Designing a nanobody against SdhE

The target is the FAD assembly factor SdhE from Alphaproteobacteria.

Target sequence: MRAWHRGTKEMDLILGGFVDRHAETLADGELDALEALMEEPDQDLYRWVSGAEAVPARHRPMVERIARDFGLSPDH

Starting nanobody, numbered sequentially along the chain: QVKLEESGGGSVQTGGSLRLTCAASGRTSGLFGMGWFRQAPGKEREFVSGILRSGKETGYADSVKGRFTISRDNAKNTVDLQMNSLKPEDTAIYYCAAARYVRGPLDAERVDYWGQGTQVTVSS

A model of the two together, with the target as the first chain:
């Protein structure tokens, strides 16, 4: 239960906002990558998008895109 | 900005089959979860089935597993629910549901868009 307190609401805002702004212009491969990212735990997603933790190579392109959209740095 | 329209409802006898279709229109590229809920008289709306945009994962309520099959066609923006071996307890209004963001099981609180519903009646 601990993981749900720290990341769920913030990730809903970040991912939901990103989808609202960009989903109609993303390519099919980018939509696939975003779906795969959504399946990861919120705590990991938040740490990746905020730059607090290194992003796994499989997620790096999409996480960097999201972080750039929100003015965040995945590297800190 | 998204409209969901259900079709395929109706009346059948116990053991019969129906196929529900939900057609989505508008800004549909961001609908990462779609599925079906149902509401029987005097009961709360309950999850029936859900499917991810890719189709890689599907979910079913225990009461319908093995009898219902969900499928999704992103080129047509449709989600179908094939309902076999229908029982009187399947009688309900069936609602198409869609969500922009899906983590874990789809529940009513995370649904962003609802259809108007289609009646399914199963007689004994």
């Amino acid at each position: 239960m601990r993981a749900w307190h720290r990341g769920t609401k913030e990730m809903d805002l970040i991912l939901g906002g990103f989808v609202d702004r960009h989903a109609e212009t993303l390519a099919d491969g980018e939509l696939d990558a975003l779906e795969a990212l959504m399946e990861e735990p919120d705590q990991d997603l938040y740490r990746w998008v905020s730059g607090a933790e290194a992003v796994p190579a499989r997620h790096r392109p999409m996480v960097e895109r999201i972080a750039r959209d929100f003015g965040l740095s995945p590297d800190h | 900005q998204v409209k969901l329209e259900e079709s395929g409802g109706g009346s059948v006898q116990t053991g019969g089959s129906l196929r529900l279709t939900c057609a989505a229109s508008g800004r549909t590229s961001g609908l990462f979860g779609m599925g079906w809920f149902r509401q029987a008289p005097g009961k709360e709306r309950e999850f029936v089935s859900g499917i991810l945009r890719s189709g890689k994962e599907t979910g079913y309520a225990d009461s319908v597993k093995g009898r219902f099959t969900i499928s999704r066609d992103n080129a047509k923006n449709t989600v179908d629910l094939q309902m076999n071996s229908l029982k009187p307890e399947d009688t309900a209004i069936y609602y198409c549901a869609a969500a922009r963001y899906v983590r874990g099981p789809l529940d009513a609180e995370r649904v962003d868009y609802w259809g108007q519903g289609t009646q399914v009646t199963v007689s004994s």

All structures and binding effects described here are computed estimates, and it would take experiments to confirm them.

Round 1. The triple mutation F32->W + R100->L + R103->W ranks far worse than the parent, the best design so far, and is discarded. In the parent, F32 of CDR1 rests against a largely hydrophobic patch formed by target V19, L31, L34, E35 and M38. In CDR3, R100 makes a salt bridge with target D20, and R103 pairs with target D12 and D42. The variant cannot be placed reliably on SdhE, so its contacts are unknown. Removing positive charges from an acidic interface and enlarging a well-seated ring could both be costly, but their effects cannot be separated.

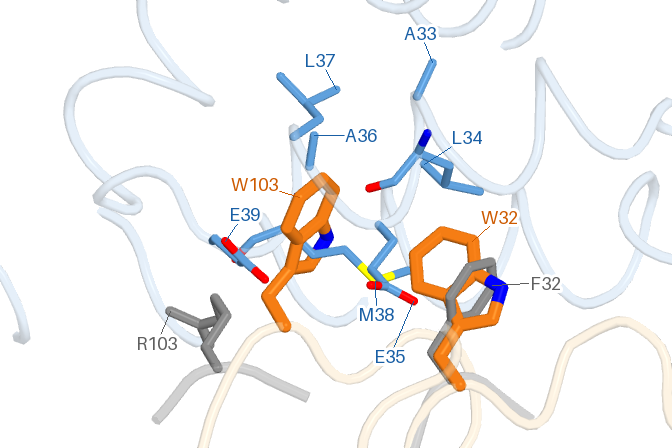
R103->W and F32->W are laid onto the parent's pose near target L34, E35, M38 and E39, with old side chains in gray, new ones in orange and target residues in blue. The close-ups each come from a single predicted structure, whose polar contacts are dashed; the discussion ignores those that don't recur across predictions.

Round 2. G55->R in CDR2 leaves the ranking about the same, and the parent is kept. Neither glycine nor arginine holds a steady contact with the target. Elsewhere, binder R100 gains contact with target V19, while binder R53 loses its backbone hydrogen bond to target E35. An extra positive charge seems to offer little when it has no acidic partner.

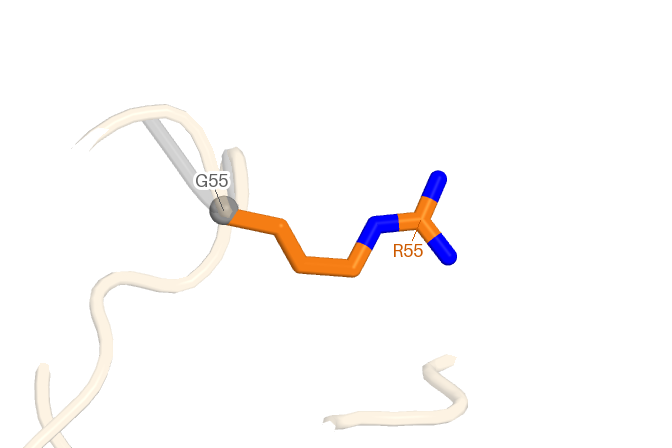
G55->R is shown, with no target residue close enough to be drawn.

Round 3. Predicted affinity decreases with G30->T + Y101->D, so neither mutation is retained. The parent's G30, in CDR1, only grazes target V19, A23 and E24, whereas Y101, in CDR3, lies against target D12, L15 and M38. No dependable binding geometry emerges for the variant. Aspartate would put a negative charge near target D12 and withdraw a ring from the nonpolar L15 and M38, a plausible penalty, although the threonine may also contribute.

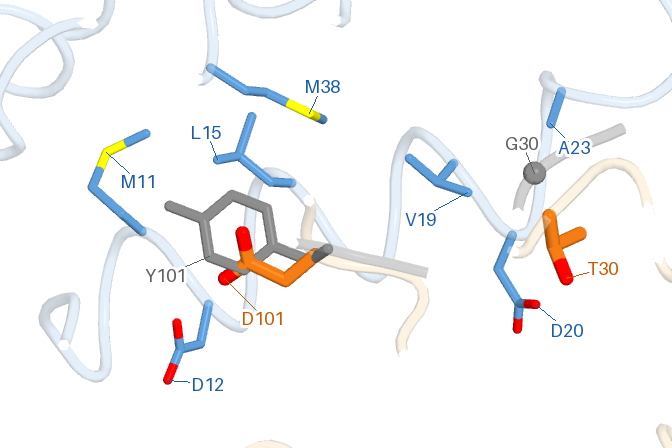
Y101->D and G30->T are shown with target D12, L15, V19, A23 and M38.

Round 4. F32->I + R53->Y produces a large predicted loss and is set aside. The parent's R53, in CDR2, forms salt bridges with target D28 and D32, leans on target L31, and hydrogen-bonds through its backbone to target E35. Tyrosine cannot supply that charge pairing, and the shorter, branched isoleucine may cover the hydrophobic patch less fully than F32 does. Both explanations are inferences, since the model finds no trustworthy placement for the variant.

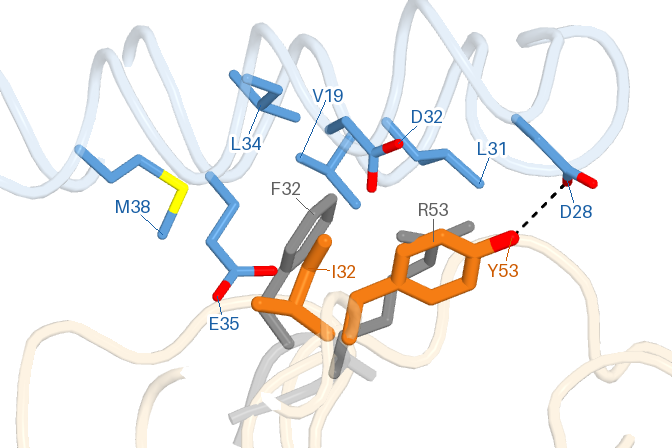
R53->Y and F32->I are shown with target V19, D28, L31, D32, L34, E35 and M38.

Round 5. S29->F in CDR1 is predicted to be harmful, and the parent stands. Serine sits against target A23 and E24 and hydrogen-bonds to E24 through both its backbone and its side chain. With phenylalanine, the position of the nanobody on the target becomes uncertain. The ring has no hydroxyl to offer the glutamate, which suggests that polar bonding is worth more here than added hydrophobic surface.

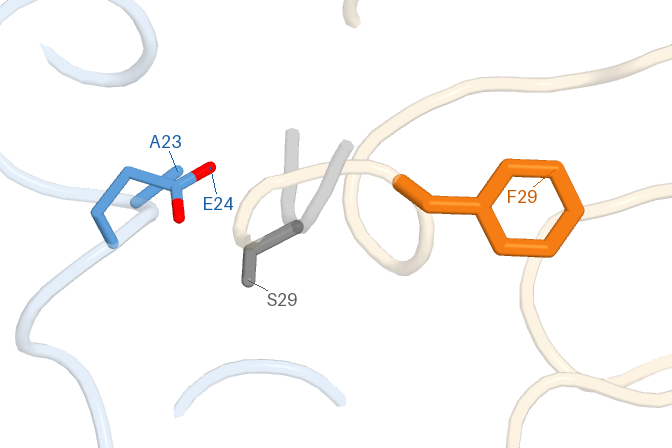
S29->F is laid onto the parent's pose beside target A23 and E24.

Round 6. The CDR3 combination A99->S + V102->T + R103->K ranks better and becomes the new parent. Position 99 has no steady target contact before or after. V102 skims target M38, and T102 lightly touches both M38 and E39. The clearest change is at 103, where arginine paired with target D12 and D42. Lysine keeps the D42 salt bridge, gives up D12, and hydrogen-bonds to the backbone of target M38 and E40. Its compact ammonium group may suit these carbonyls where the helix gives way to a loop. In addition, binder R110, already paired with target D12, gains a salt bridge to D42, while binder R100 and Y101 reach target V19 and M11, respectively. The predicted gain belongs to the three mutations together.

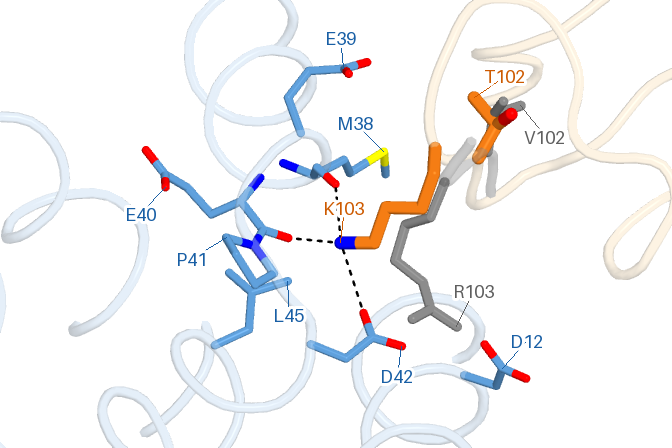
R103->K and V102->T are shown with target D12, M38, E39, E40 and D42.

Round 7. With S29->I + G30->W + R100->D, predicted affinity decreases sharply, and the parent is unchanged. The variant has no well-defined docking position, but the parent's contacts suggest several problems. Isoleucine lacks the hydroxyl that S29 directs at target E24. Tryptophan adds great bulk where G30 brushes target V19, A23 and E24. Aspartate at 100 would replace the salt bridge to target D20 with a meeting of like charges.

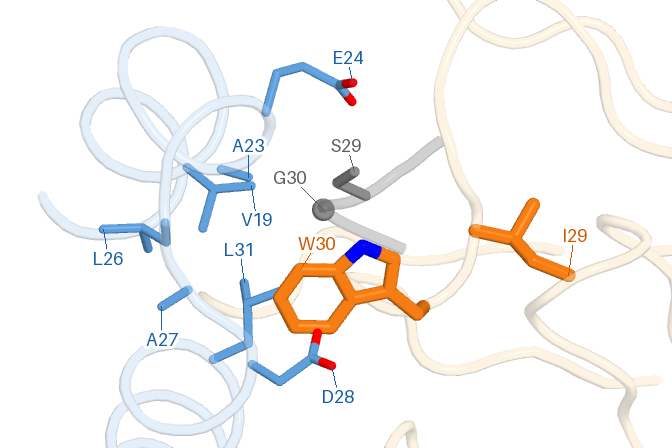
G30->W and S29->I are laid onto the parent's pose near target V19, A23, E24, D28 and L31.

Round 8. S29->R + G30->Q + G104->R ranks worse and is not carried forward. On paper, R29 looks productive. It keeps the backbone hydrogen bond to target E24, bonds to the backbone of target A23 and L26, lies against L31 and forms a salt bridge with D28. However, the serine's side-chain bond to E24 is gone, and Q30, like glycine, makes only glancing contact. In CDR3, G104 had a backbone hydrogen bond to target E39, whereas R104 has no steady partner, and binder Y101 loses touch with target M11. New contacts evidently need not compensate for those given up, though no single mutation can be blamed.

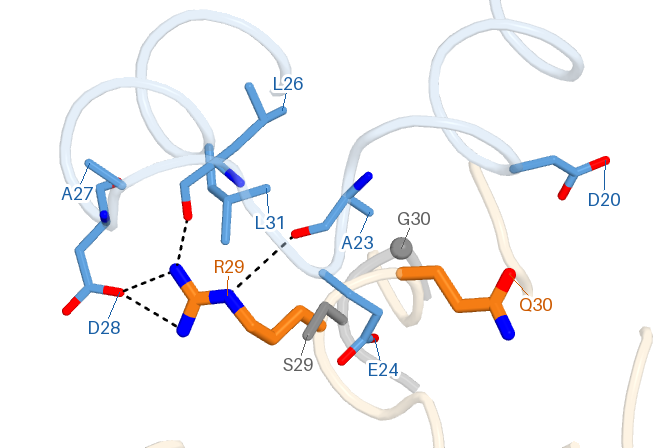
S29->R and G30->Q are shown with target A23, E24, L26, D28 and L31.

Round 9. S29->A gives a predicted loss, so serine stays. Alanine holds none of the serine's contacts with target A23 and E24, and the nanobody settles into a different pose. Because alanine is serine without its hydroxyl, crowding is an unlikely explanation. The hydrogen bond from that hydroxyl to target E24 probably helps hold CDR1 in place.

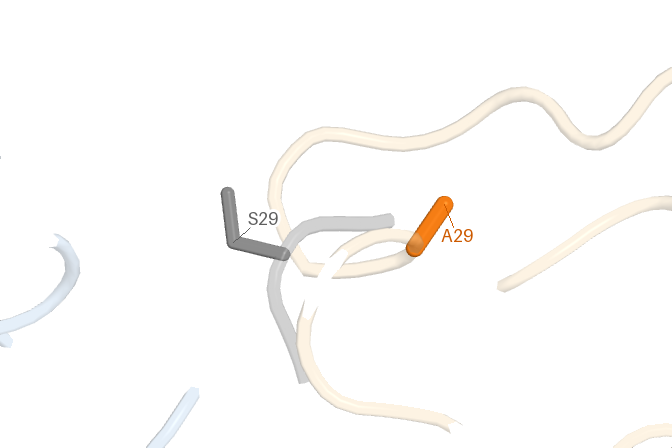
S29->A is shown with the old binder laid onto the new pose and no target residue close enough to be drawn.

Round 10. Predicted affinity increases with Y101->I + P105->I, and this CDR3 pair is carried forward. The parent's Y101 contacts target M11, D12, L15 and M38 and hydrogen-bonds to D42. I101 has a smaller footprint, on target L15 and G16, and binder R100 also loses its close packing against target D20. Position 105 makes no steady target contact as either residue. The contacts therefore do not explain the gain. Isoleucine may fit the nonpolar helix surface at L15 and G16 well, or removing the proline may let CDR3 adopt a more suitable shape.

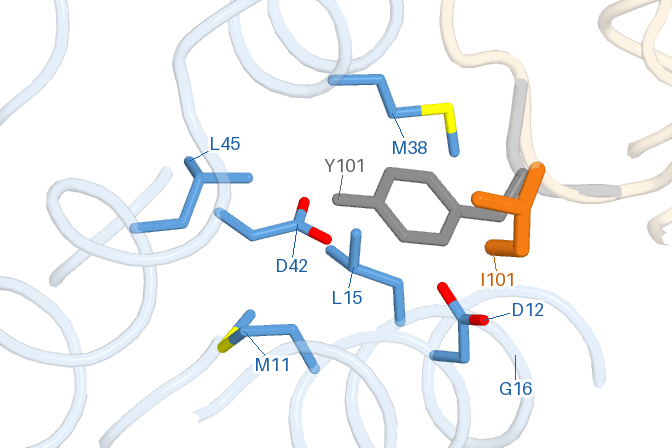
Y101->I is shown with target M11, D12, L15, G16, M38 and D42.

Round 11. L106->Y in CDR3 is predicted to be helpful and joins the parent. Neither leucine nor tyrosine makes steady contact with SdhE, but binder L52 now reaches target E39 and binder R100 lies against target G16. As this is a single mutation, the gain can be assigned to it. The effect is presumably indirect, perhaps through the ring supporting the loops that do meet the target.

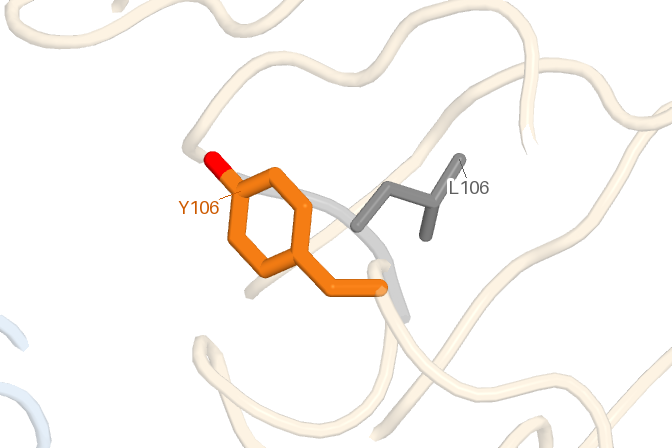
L106->Y is shown, with no target residue close enough to be drawn.

Round 12. F32->W + S54->T + R110->I ranks far worse and is dropped. In the parent, F32 occupies the hydrophobic patch, S54 of CDR2 bonds to target E35 through both backbone and side chain, and R110 of CDR3 pairs with target D12 and D42. The variant's binding mode is unresolved. Threonine keeps a hydroxyl but adds a branch, and isoleucine cannot make salt bridges. Tryptophan at 32 again accompanies a large predicted loss, but as in round 1 an interface arginine is removed too, so the larger ring is only a suspect.

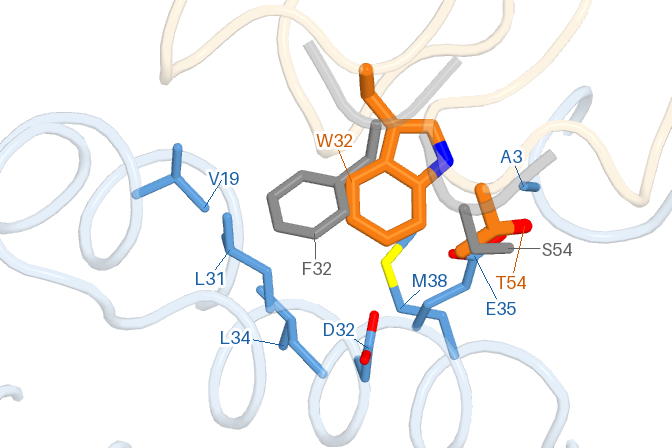
F32->W and S54->T are shown with target V19, L31, L34, E35 and M38.

Round 13. A large predicted loss follows S29->A + D107->N, and the parent is retained. The model gives no reliable arrangement for this complex. D107, in CDR3, has no steady target contact to lose, whereas S29 is hydrogen-bonded to target E24. Together with round 9, this points to the alanine, although the pair alone cannot clear the asparagine.

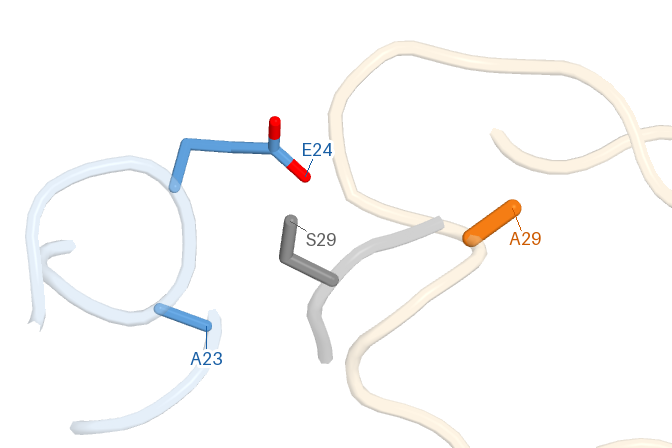
S29->A is laid onto the parent's pose next to target A23 and E24.

Round 14. S29->D + S54->H + E57->Y is predicted to be very harmful and is rejected. Both serines donate hydrogen bonds to target glutamates, S29 to E24 and S54 to E35. Aspartate would probably repel E24, and histidine may be too large to reproduce the bond to E35. Replacing E57 of CDR2 removes a negative charge close to target E39, which could be useful in principle. Any such benefit is hidden in this combination, for which no credible pose is obtained.

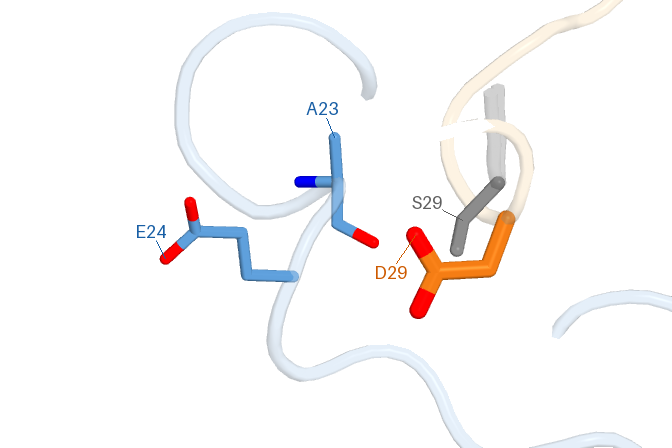
S29->D is shown with target A23 and E24.

Round 15. S29->A, now made alone in the current parent, ranks far worse and is again discarded. Position 29 loses its hold on target A23 and E24, and nearby binder R27 no longer rests against E24. Across the interface, binder K103 loses its hydrogen bond to the backbone of target M38. A new salt bridge between binder R53 and target E35 does not make up for this. The missing hydroxyl appears to unsettle contacts well beyond its own, and it is enough to account for round 13.

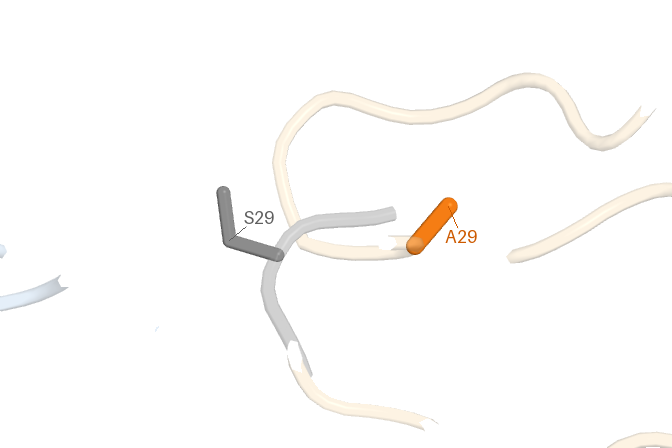
S29->A appears with the old binder laid onto the new pose, with no target residue near enough to be drawn.

Round 16. D107->N by itself is predicted to be harmless, but it brings no gain and is not adopted. Neither side chain steadily contacts the target, which supports assigning the loss in round 13 to S29->A. Removing a negative charge that faces no target residue seems to matter little, even against an acidic surface.

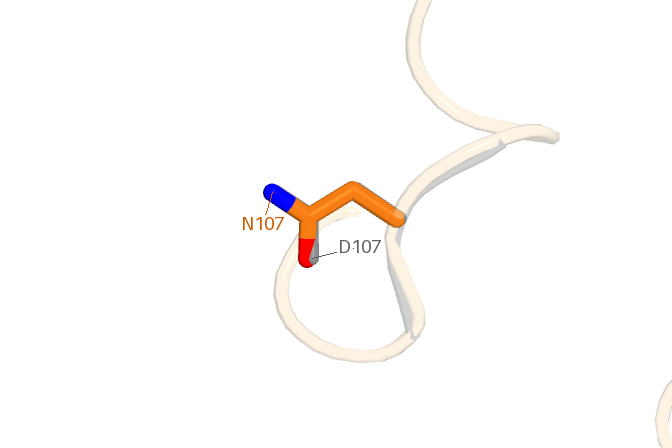
D107->N is shown, with no target residue close enough to be drawn.

Round 17. Predicted affinity is essentially unchanged by A108->P, and the parent keeps its alanine. This CDR3 position forms no lasting contact with SdhE in either version. The loop apparently accommodates the backbone restriction of proline without profiting from it.

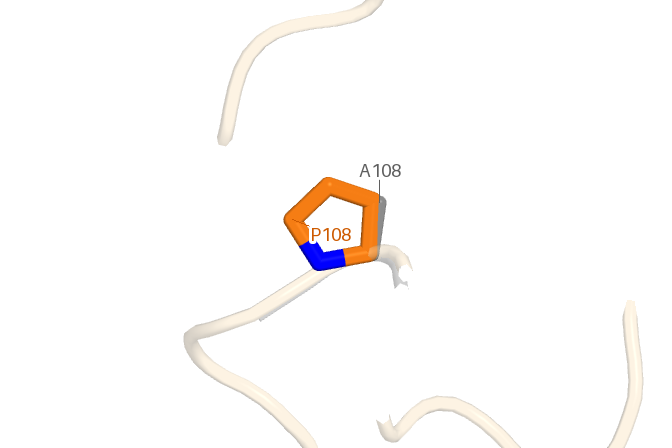
A108->P is shown, with no target residue close enough to be drawn.

Round 18. T102->M in CDR3 ranks worse, so threonine remains. In this parent, T102 lies against target M38 and hydrogen-bonds to target E39. Methionine touches both residues but loses the hydrogen bond. Binder L52 also loses contact with E39, binder K103 loses its bond to the M38 backbone, and binder R53 trades its backbone bond to target E35 for a salt bridge. A short, hydroxyl-bearing side chain seems to suit this spot better than a long, nonpolar one.

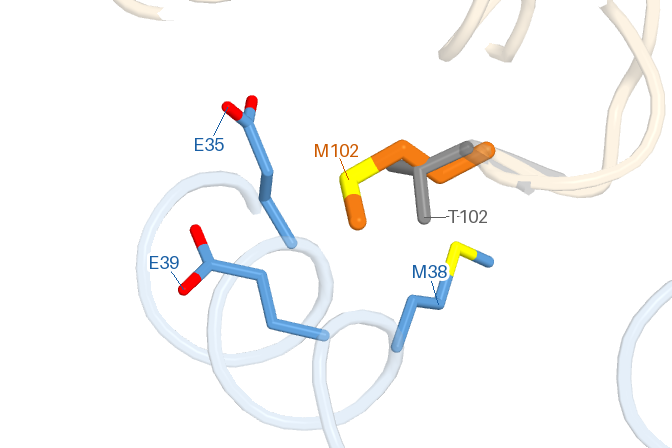
T102->M is shown with target E35, M38 and E39.

The best design overall is the parent established in round 11. It carries A99->S + Y101->I + V102->T + R103->K + P105->I + L106->Y, all in CDR3. It ranks far better than the starting nanobody, and its interface is predicted with moderate confidence.

Final sequence: QVKLEESGGGSVQTGGSLRLTCAASGRTSGLFGMGWFRQAPGKEREFVSGILRSGKETGYADSVKGRFTISRDNAKNTVDLQMNSLKPEDTAIYYCAASRITKGIYDAERVDYWGQGTQVTVSS

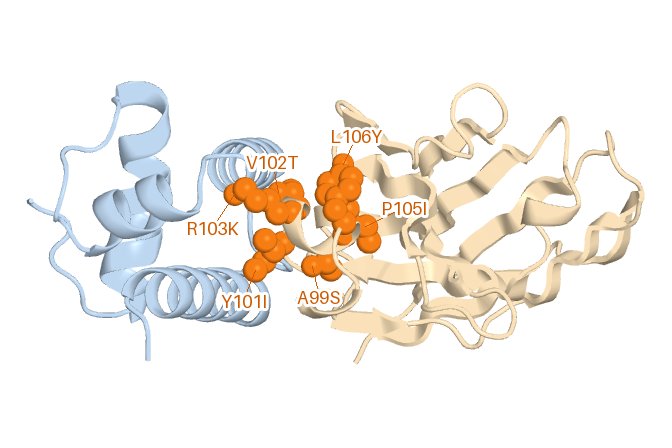
The whole final complex is shown with the target in pale blue, the binder in pale orange and the side chains that differ from the start as orange spheres.

The predictions favor a binder that covers the nonpolar part of this mostly helical site and meets the surrounding acids with positive charges and small hydrogen-bond donors. In the modelled complex, binder F32 covers target V19, L31, L34 and M38, while the aliphatic I101 lies against target L15 and D12. Binder R53 pairs with target D28 and D32, R100 with D20, R110 with D12 and D42, and K103 with D42 and the backbone of M38 and E40. These assignments rest on modelled contacts and combined mutations, so their individual worth is uncertain.

Small hydroxyl side chains are favored opposite the target's glutamates, with binder S29 at E24, T102 at E39 and, less directly tested, S54 at E35. The evidence is strongest for S29, since every variant that replaces it ranks worse. Away from the contact surface, tyrosine is favored over leucine at binder position 106. The predictions argue against removing the hydroxyls at 29 and 102 and, more tentatively, against placing acids near target acids, stripping positive charges from the interface, or resizing the side chain at binder position 32.